Changes to a nanobody directed at a Flavobacterium sorting domain protein

The target is a Por secretion system C-terminal sorting domain-containing protein from Flavobacterium.

Target sequence: MMTSGTWSPFGDACEITAPGAGAKGLPTASDATASSSFKAAAYPNPFTAAFNIELTSSSQERVQFKVYDMLGKLIEEREVDVNDLVMEKVGAQYPAGVYNVIVSQDGIVKTLRVIKR

Starting nanobody, numbered sequentially along the chain: EVQLVESGGGVVQPGGSLRLSCAASGFALRDYSMYWYRQAAGIERELIASINYHGGTSYVDSVKGRFTISRDNSENTMYLQMNSLRAEDTGLYYCAKGVFGFFSSTVYVGRGARVWGQGTLVTVSS

The two are predicted to dock like this:
């Protein structure tokens, strides 16, 4: 086992743009600028009870998210303060399946795919 | 290596107080959002408190007004002050590092993995 505390970056598209960062085979620096201002992830994923949305953003505007099933049906939407987004429990009443979560703030949009088991 | 170590759990009576600590190593705590989770028997871990890299805090409704998250960047340690404890607060408490760093426009963020501590047990019983 490596001595790091992180376990599984394999297969993910990851970007490191710092000179001399020690990561190899990584994409160019141009992607880092767009990504650094608005980053979102769902955790846990897959989920069995509910998931939360983590957001890193330089904006203090309110955040909206919409959840769609794979048929494109809108399941729910919420608008919350950026600091409170992470506290929203999502998916507790959803049937098992795959969902798309569209997170938007200040005109910027990120789509997350989550899986309920 | 990135590590989180929780401490401060114990047995208290209803209405009592505890302060949990989360000592971090291998990264600068100030650069990340940090979280407290709790896990009651038979339930998945539940996010209960957060502090972002700018110091903004948020709490789940069941702990608002009773719990306070804070951090000491000079000691690289996060805290959870728990007051007015109730039986339903019984559980294993974990701290967690957020996935994204504020200055990490140049640092990869792994997907699917979260850095956890081993947890500290809080039991509220008379």
């Amino acid at each position: 086992m490596m001595t790091s505390g992180t376990w599984s970056p394999f297969g993910d598209a990851c970007e490191i743009t710092a000179p001399g960062a020690g990561a190899k085979g990584l994409p160019t620096a141009s992607d880092a600028t767009a990504s650094s201002s608005f980053k979102a992830a769902a955790y846990p994923n897959p989920f069995t009870a509910a998931f939360n949305i983590e957001l890193t953003s330089s904006s203090q505007e309110r955040v909206q998210f919409k959840v769609y099933d794979m048929l494109g049906k809108l399941i729910e939407e919420r608008e919350v303060d950026v600091n409170d987004l992470v506290m929203e429990k999502v998916g507790a009443q959803y049937p098992a399946g795959v969902y798309n979560v569209i997170v938007s703030q200040d005109g910027i949009v990120k789509t997350l795919r989550v899986i309920k088991r | 290596e990135v590590q989180l170590v929780e401490s401060g759990g114990g047995v208290v009576q209803p209405g009592g107080s505890l302060r949990l600590s989360c000592a971090a190593s291998g990264f600068a705590l100030r650069d990340y959002s940090m979280y407290w989770y709790r896990q009651a028997a038979g339930i998945e871990r539940e996010l209960i408190a957060s502090i972002n890299y700018h110091g903004g805090t948020s709490y789940v409704d069941s702990v608002k007004g009773r719990f306070t998250i804070s951090r000491d960047n000079s000691e690289n340690t996060m805290y959870l002050q728990m007051n007015s404890l109730r039986a339903e607060d019984t559980g294993l408490y974990y701290c967690a590092k957020g996935v994204f760093g504020f200055f990490s426009s140049t640092v990869y963020v792994g997907r699917g993995a979260r850095v956890w501590g081993q947890g500290t047990l809080v039991t509220v019983s008379s």

All structures, and all judgments of stronger, weaker or unaltered binding, are computed rather than measured.

1. According to the calculation, S50I+S58R+F100L+S104E appears to compromise binding relative to the starting design, which remains the incumbent. Beforehand, S58 in CDR2 hydrogen-bonds to target D84, and F100 in CDR3 rests against target K39, A40, A41 and T56. Binder S104 has a backbone hydrogen bond with target K39, while binder S50 makes only marginal contact. The mutant cannot be placed reliably, so its contacts are unknown.

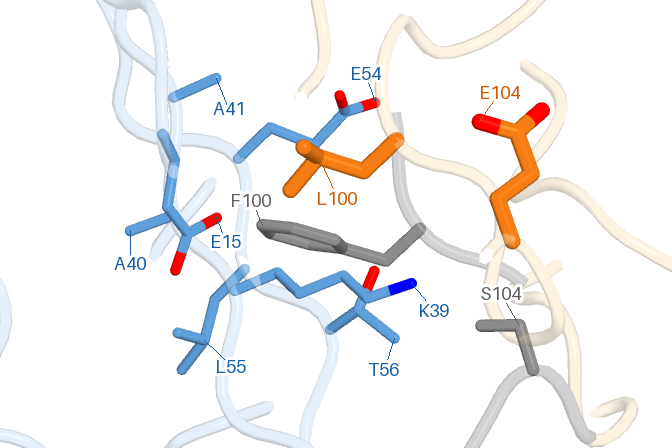
F100L+S104E near target E15, K39–A41 and E54–T56, with old side chains gray, new ones orange and target residues blue. These views use one predicted model apiece and draw its polar contacts as dashes; only those that persist from model to model count as bonds in the text.

2. The predicted affinity of the Y35V+S50D mutant is far lower than the incumbent's. Y35 in CDR1 originally lies against target E54 and V86, and S50 in CDR2 grazes target N83, V86 and M87. No dependable arrangement emerges afterward. Valine may leave a gap, or aspartate may bring an unfavorable charge beside nonpolar side chains.

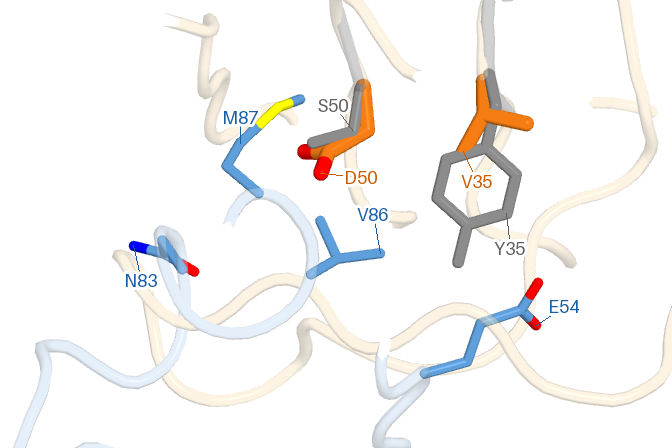
Y35V+S50D laid onto the incumbent's pose, with target E54, N83, V86 and M87.

3. For this binder, S58Y+G98D is expected to hinder binding severely. In the incumbent, S58 meets target D84 and M87 on a helix, and G98 in CDR3 just reaches target E54. The mutant's position is uncertain, but tyrosine could crowd the helix, and aspartate could repel the target glutamate.

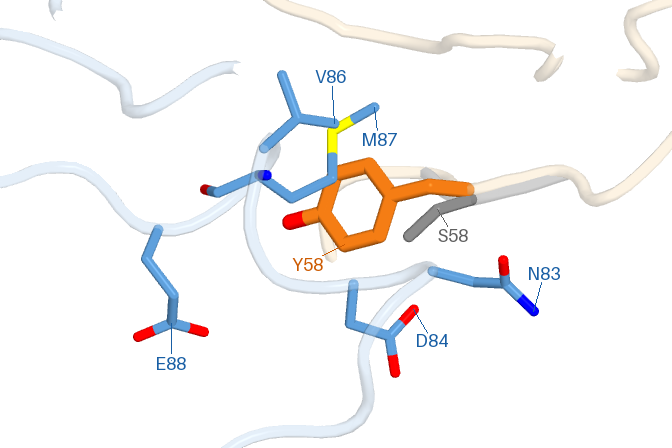
S58Y laid onto the incumbent's pose, with target N83, D84, V86, M87 and E88.

4. The binder receives S104T+S105N in CDR3, and the computed outcome is essentially no change in binding. The nanobody shifts, yet T104 keeps the backbone hydrogen bond to target K39, as seems reasonable for so similar a residue. Position 105 trades a light touch on target K39 for equally light ones on I16 and T17. Neither change is kept.

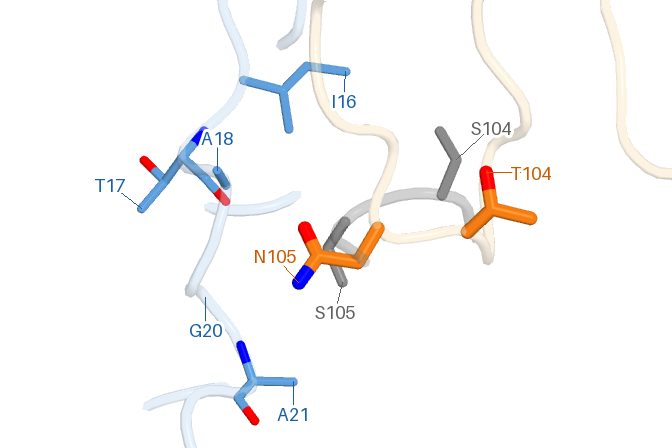
S104T+S105N near target I16, T17, A18, G20 and A21, with the incumbent laid onto the new pose.

5. For the Y35R+Y53Q+F100H+S104Q mutant, modelled affinity falls sharply. Before the changes, the binder's Y35, Y53 and F100 rings together cover target K39–A41, E54, T56 and V86. More polar replacements probably suit this surface less well, although no trustworthy complex is obtained and no single change can be blamed.

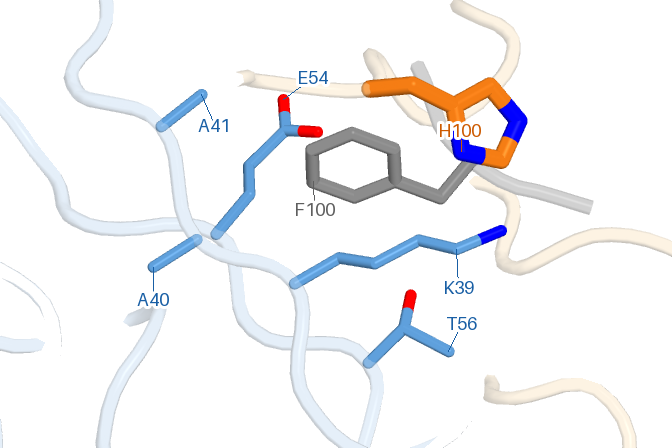
F100H superimposed on the incumbent's pose, with target K39, A40, A41, E54 and T56.

6. Introduced into the incumbent, Y35N+S50D+N52I+T106A produces a large predicted loss in binding. The Y35 ring is removed, and isoleucine's side chain cannot reproduce the hydrogen bond from binder N52, in CDR2, to target N83. Binder T106 originally only brushes target I16 and T17. The mutant has no well-defined placement against which to check these possible causes.

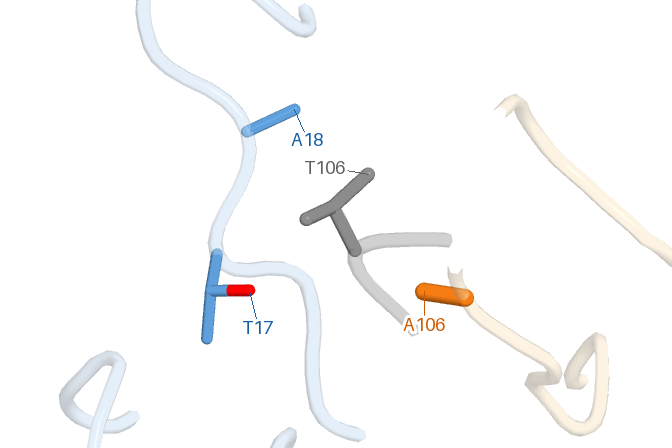
T106A superimposed on the incumbent's pose, with target T17 and A18.

7. In the model, S58G+G98R appears to compromise binding greatly. Glycine lacks the hydroxyl that S58 offers target D84. Arginine might attract target E54, but it needs far more room than the glycine it replaces. Both points are conjectural as explanations, because the mutant's binding geometry is unresolved.

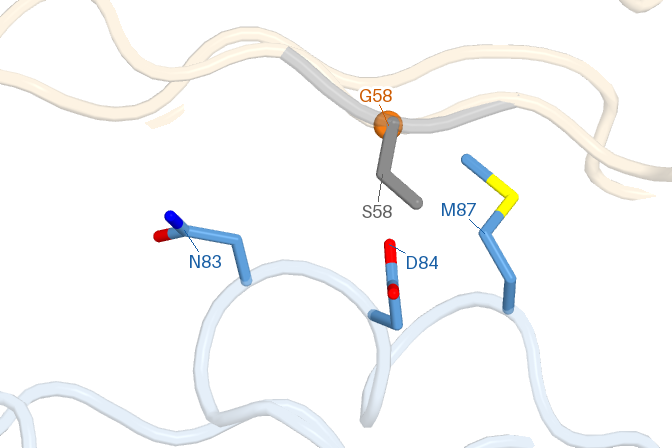
S58G laid onto the incumbent's pose, with target N83, D84 and M87.

8. The computed affinity of the S105T+R111S mutant is higher than the incumbent's, and both CDR3 changes are carried forward. T105, like the serine before it, only skims target K39. Whereas R111 leans on target D12, S111 lightly meets target P44, N45 and P46 in a shifted pose. Shedding a long side chain may let the loop settle, but these faint contacts do not explain the gain.

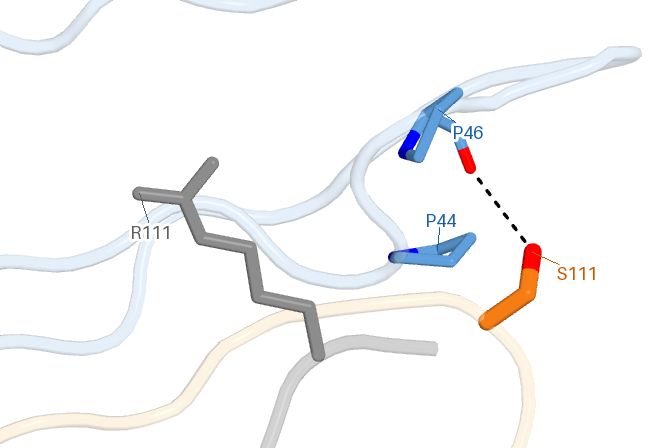
R111S near target P44 and P46, with the previous binder laid onto the new pose.

9. For this binder, F103W+R114Y is predicted to hinder binding. R114 in CDR3 lies against target Y43 and forms a salt bridge with target E54, and tyrosine retains only the former contact. Position 103 loses its faint touch on target K39. The missing charge pair is a likely cause, apparently not offset by a new backbone hydrogen bond from binder F100 to target E54.

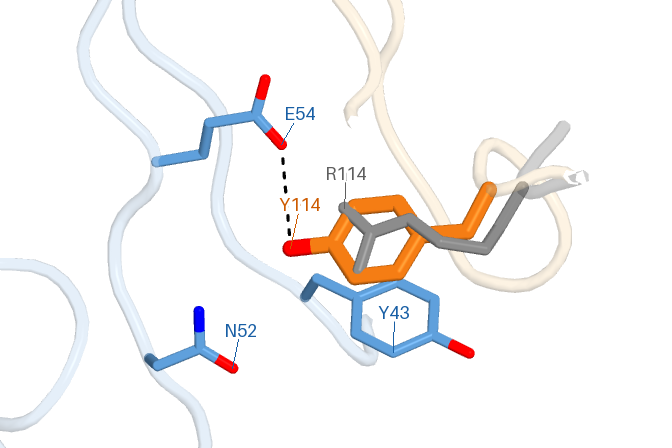
R114Y near target Y43, N52 and E54, with the incumbent laid onto the new pose.

10. The changes Y59F+F100R are made, and the modelled outcome for binding is a decline. Position 59 in CDR2 grazes target M87 either way. R100 gives up the ring's packing against target K39–A41 and makes a backbone hydrogen bond to target T56. As the binder moves, its V99, G101 and S104 lose backbone hydrogen bonds to target E54 or K39, suggesting that CDR3 is less securely seated.

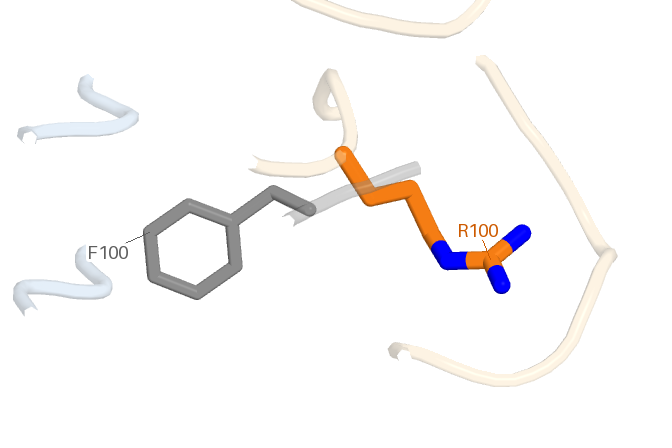
F100R with the incumbent laid onto the new pose and no target residue close enough to be drawn.

11. For the V99F mutant, predicted affinity rises, making it the incumbent. This CDR3 position keeps its packing and backbone hydrogen bond with target E54, and in the adjusted pose it also reaches target Y43. The gain belongs to this lone change, plausibly because the larger ring adds aromatic contact while preserving the backbone interaction.

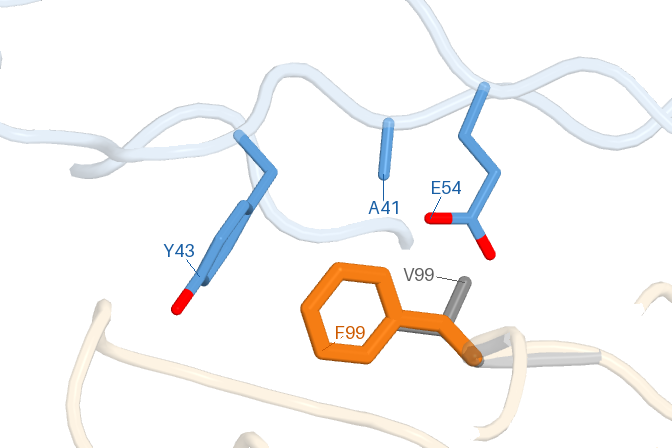
V99F near target A41, Y43 and E54, with the previous binder laid onto the new pose.

12. Introduced alone into the incumbent, S58Y produces a large computed loss in binding. Tyrosine presses against target N83 and M87 but forfeits serine's hydrogen bond to target D84. The binder shifts, and its N52 loses the bond to target N83. New hydrogen bonds from binder E44 and Y53 to the target's A49 backbone and T56, respectively, evidently do not compensate. A small hydroxyl side chain seems to fit this helix better.

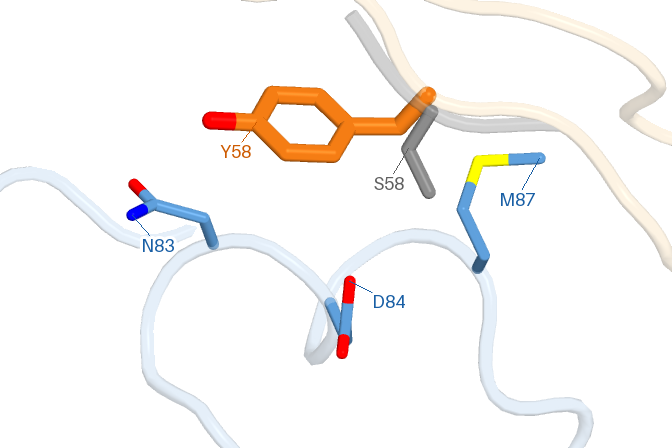
S58Y near target N83, D84 and M87, with the incumbent laid onto the new pose.

13. By calculation, G98H+S104K+T106W+Y108V appears to compromise binding severely. In the shifted complex, H98 lies against target E54 and L55, K104 adds contact with target E15, and W106 brushes target K39. V108 abandons tyrosine's packing on target D12 and only skims target M1 and C14. That loss, or crowding where glycine stood, may outweigh the added contacts.

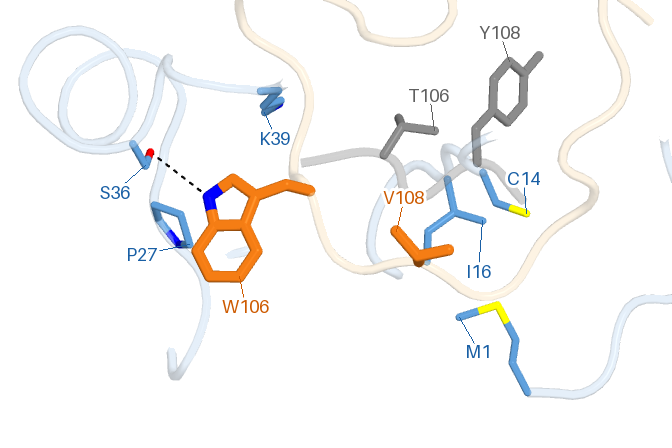
T106W+Y108V near target M1, C14, I16, P27, S36 and K39, with the incumbent laid onto the new pose.

14. The expected affinity of the Y35K+F100E mutant is far below the incumbent's. K35 still meets target E54 but no longer V86, while E100 leaves target K39–A41 and scarcely reaches T56. Binder Y37 gains contact with target Y43, but binder S58 loses its bond to target D84. Neither new charge forms a salt bridge, suggesting that nearby opposite charges are a poor reason to surrender aromatic packing.

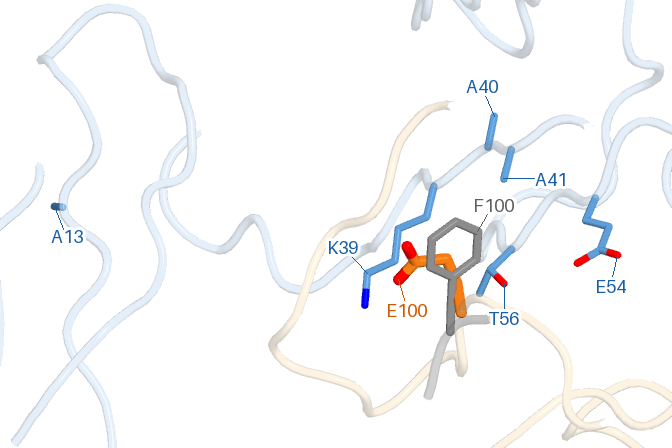
F100E with target A13, K39, A40, A41, E54 and T56.

15. For this binder, G56D+S104V+V109R+A113S is predicted to help binding, and all four changes are kept. The pose shifts, and D56 in CDR2 sits against target N83, which glycine hardly reaches. V104 only grazes target K39, losing the backbone hydrogen bond, and positions 109 and 113 make no persistent contact before or after. Fuller contact with the helix may contribute, but its effect is not isolated.

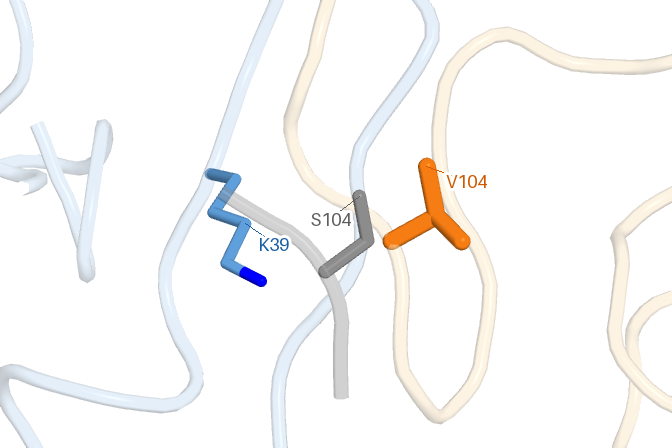
S104V beside target K39.

16. The binder receives Y35N+F100V, and the computed outcome for binding is a steep decline. N35 hydrogen-bonds to target E54 but lacks tyrosine's packing against E54 and V86. V100 retains target K39, A40 and E54 while losing A41 and T56. The smaller side chains probably fill the interface poorly, despite new contacts from binder Y53 and S58.

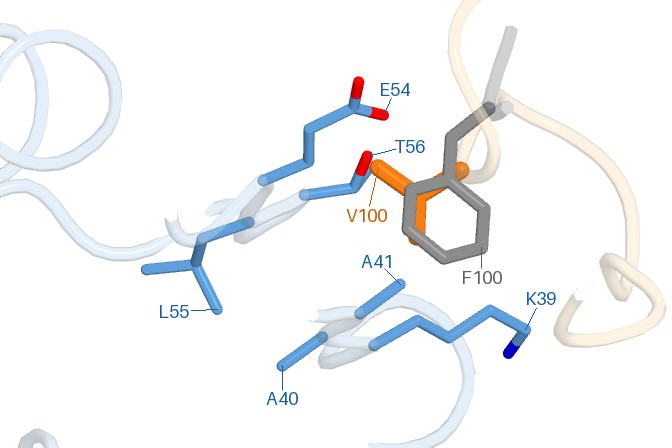
F100V with target K39, A40, A41, E54, L55 and T56.

The best design overall is mutant 15, which carries G56D+V99F+S104V+S105T+V109R+R111S+A113S. It is predicted to bind far better than the starting nanobody, with moderate confidence in the modelled interface.

Final sequence: EVQLVESGGGVVQPGGSLRLSCAASGFALRDYSMYWYRQAAGIERELIASINYHGDTSYVDSVKGRFTISRDNSENTMYLQMNSLRAEDTGLYYCAKGFFGFFVTTVYRGSGSRVWGQGTLVTVSS

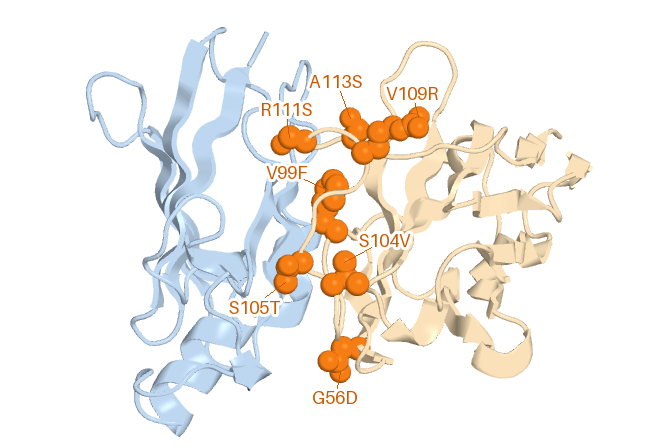
The whole final complex, with the target pale blue, the binder pale orange and side chains that differ from the start as orange spheres.

The predictions favor aromatic binder side chains across the target's strands: F99 on Y43 and E54, F100 on K39–A41, E54 and T56, and framework W116 on Y43. Binder Y35 spans target E54 and V86, and binder L47 supplies nonpolar contact with target N52, V86 and M87. Among polar contacts, they favor a positive residue at binder position 114 for target E54, and a small hydrogen-bonding serine at 58 for target D84. Binder Y53 bonds to target T56 and binder D56 rests on target N83, though neither is tested alone.

The predictions disfavor bulk at binder position 58. Replacing binder Y35, S50, G98 or F100 also consistently accompanies weaker predicted binding, although always alongside other changes. Binder positions 104 and 105 appear more tolerant. The clearest favored move is to extend aromatic contact toward target Y43 while preserving the backbone hydrogen bond and salt bridge to target E54.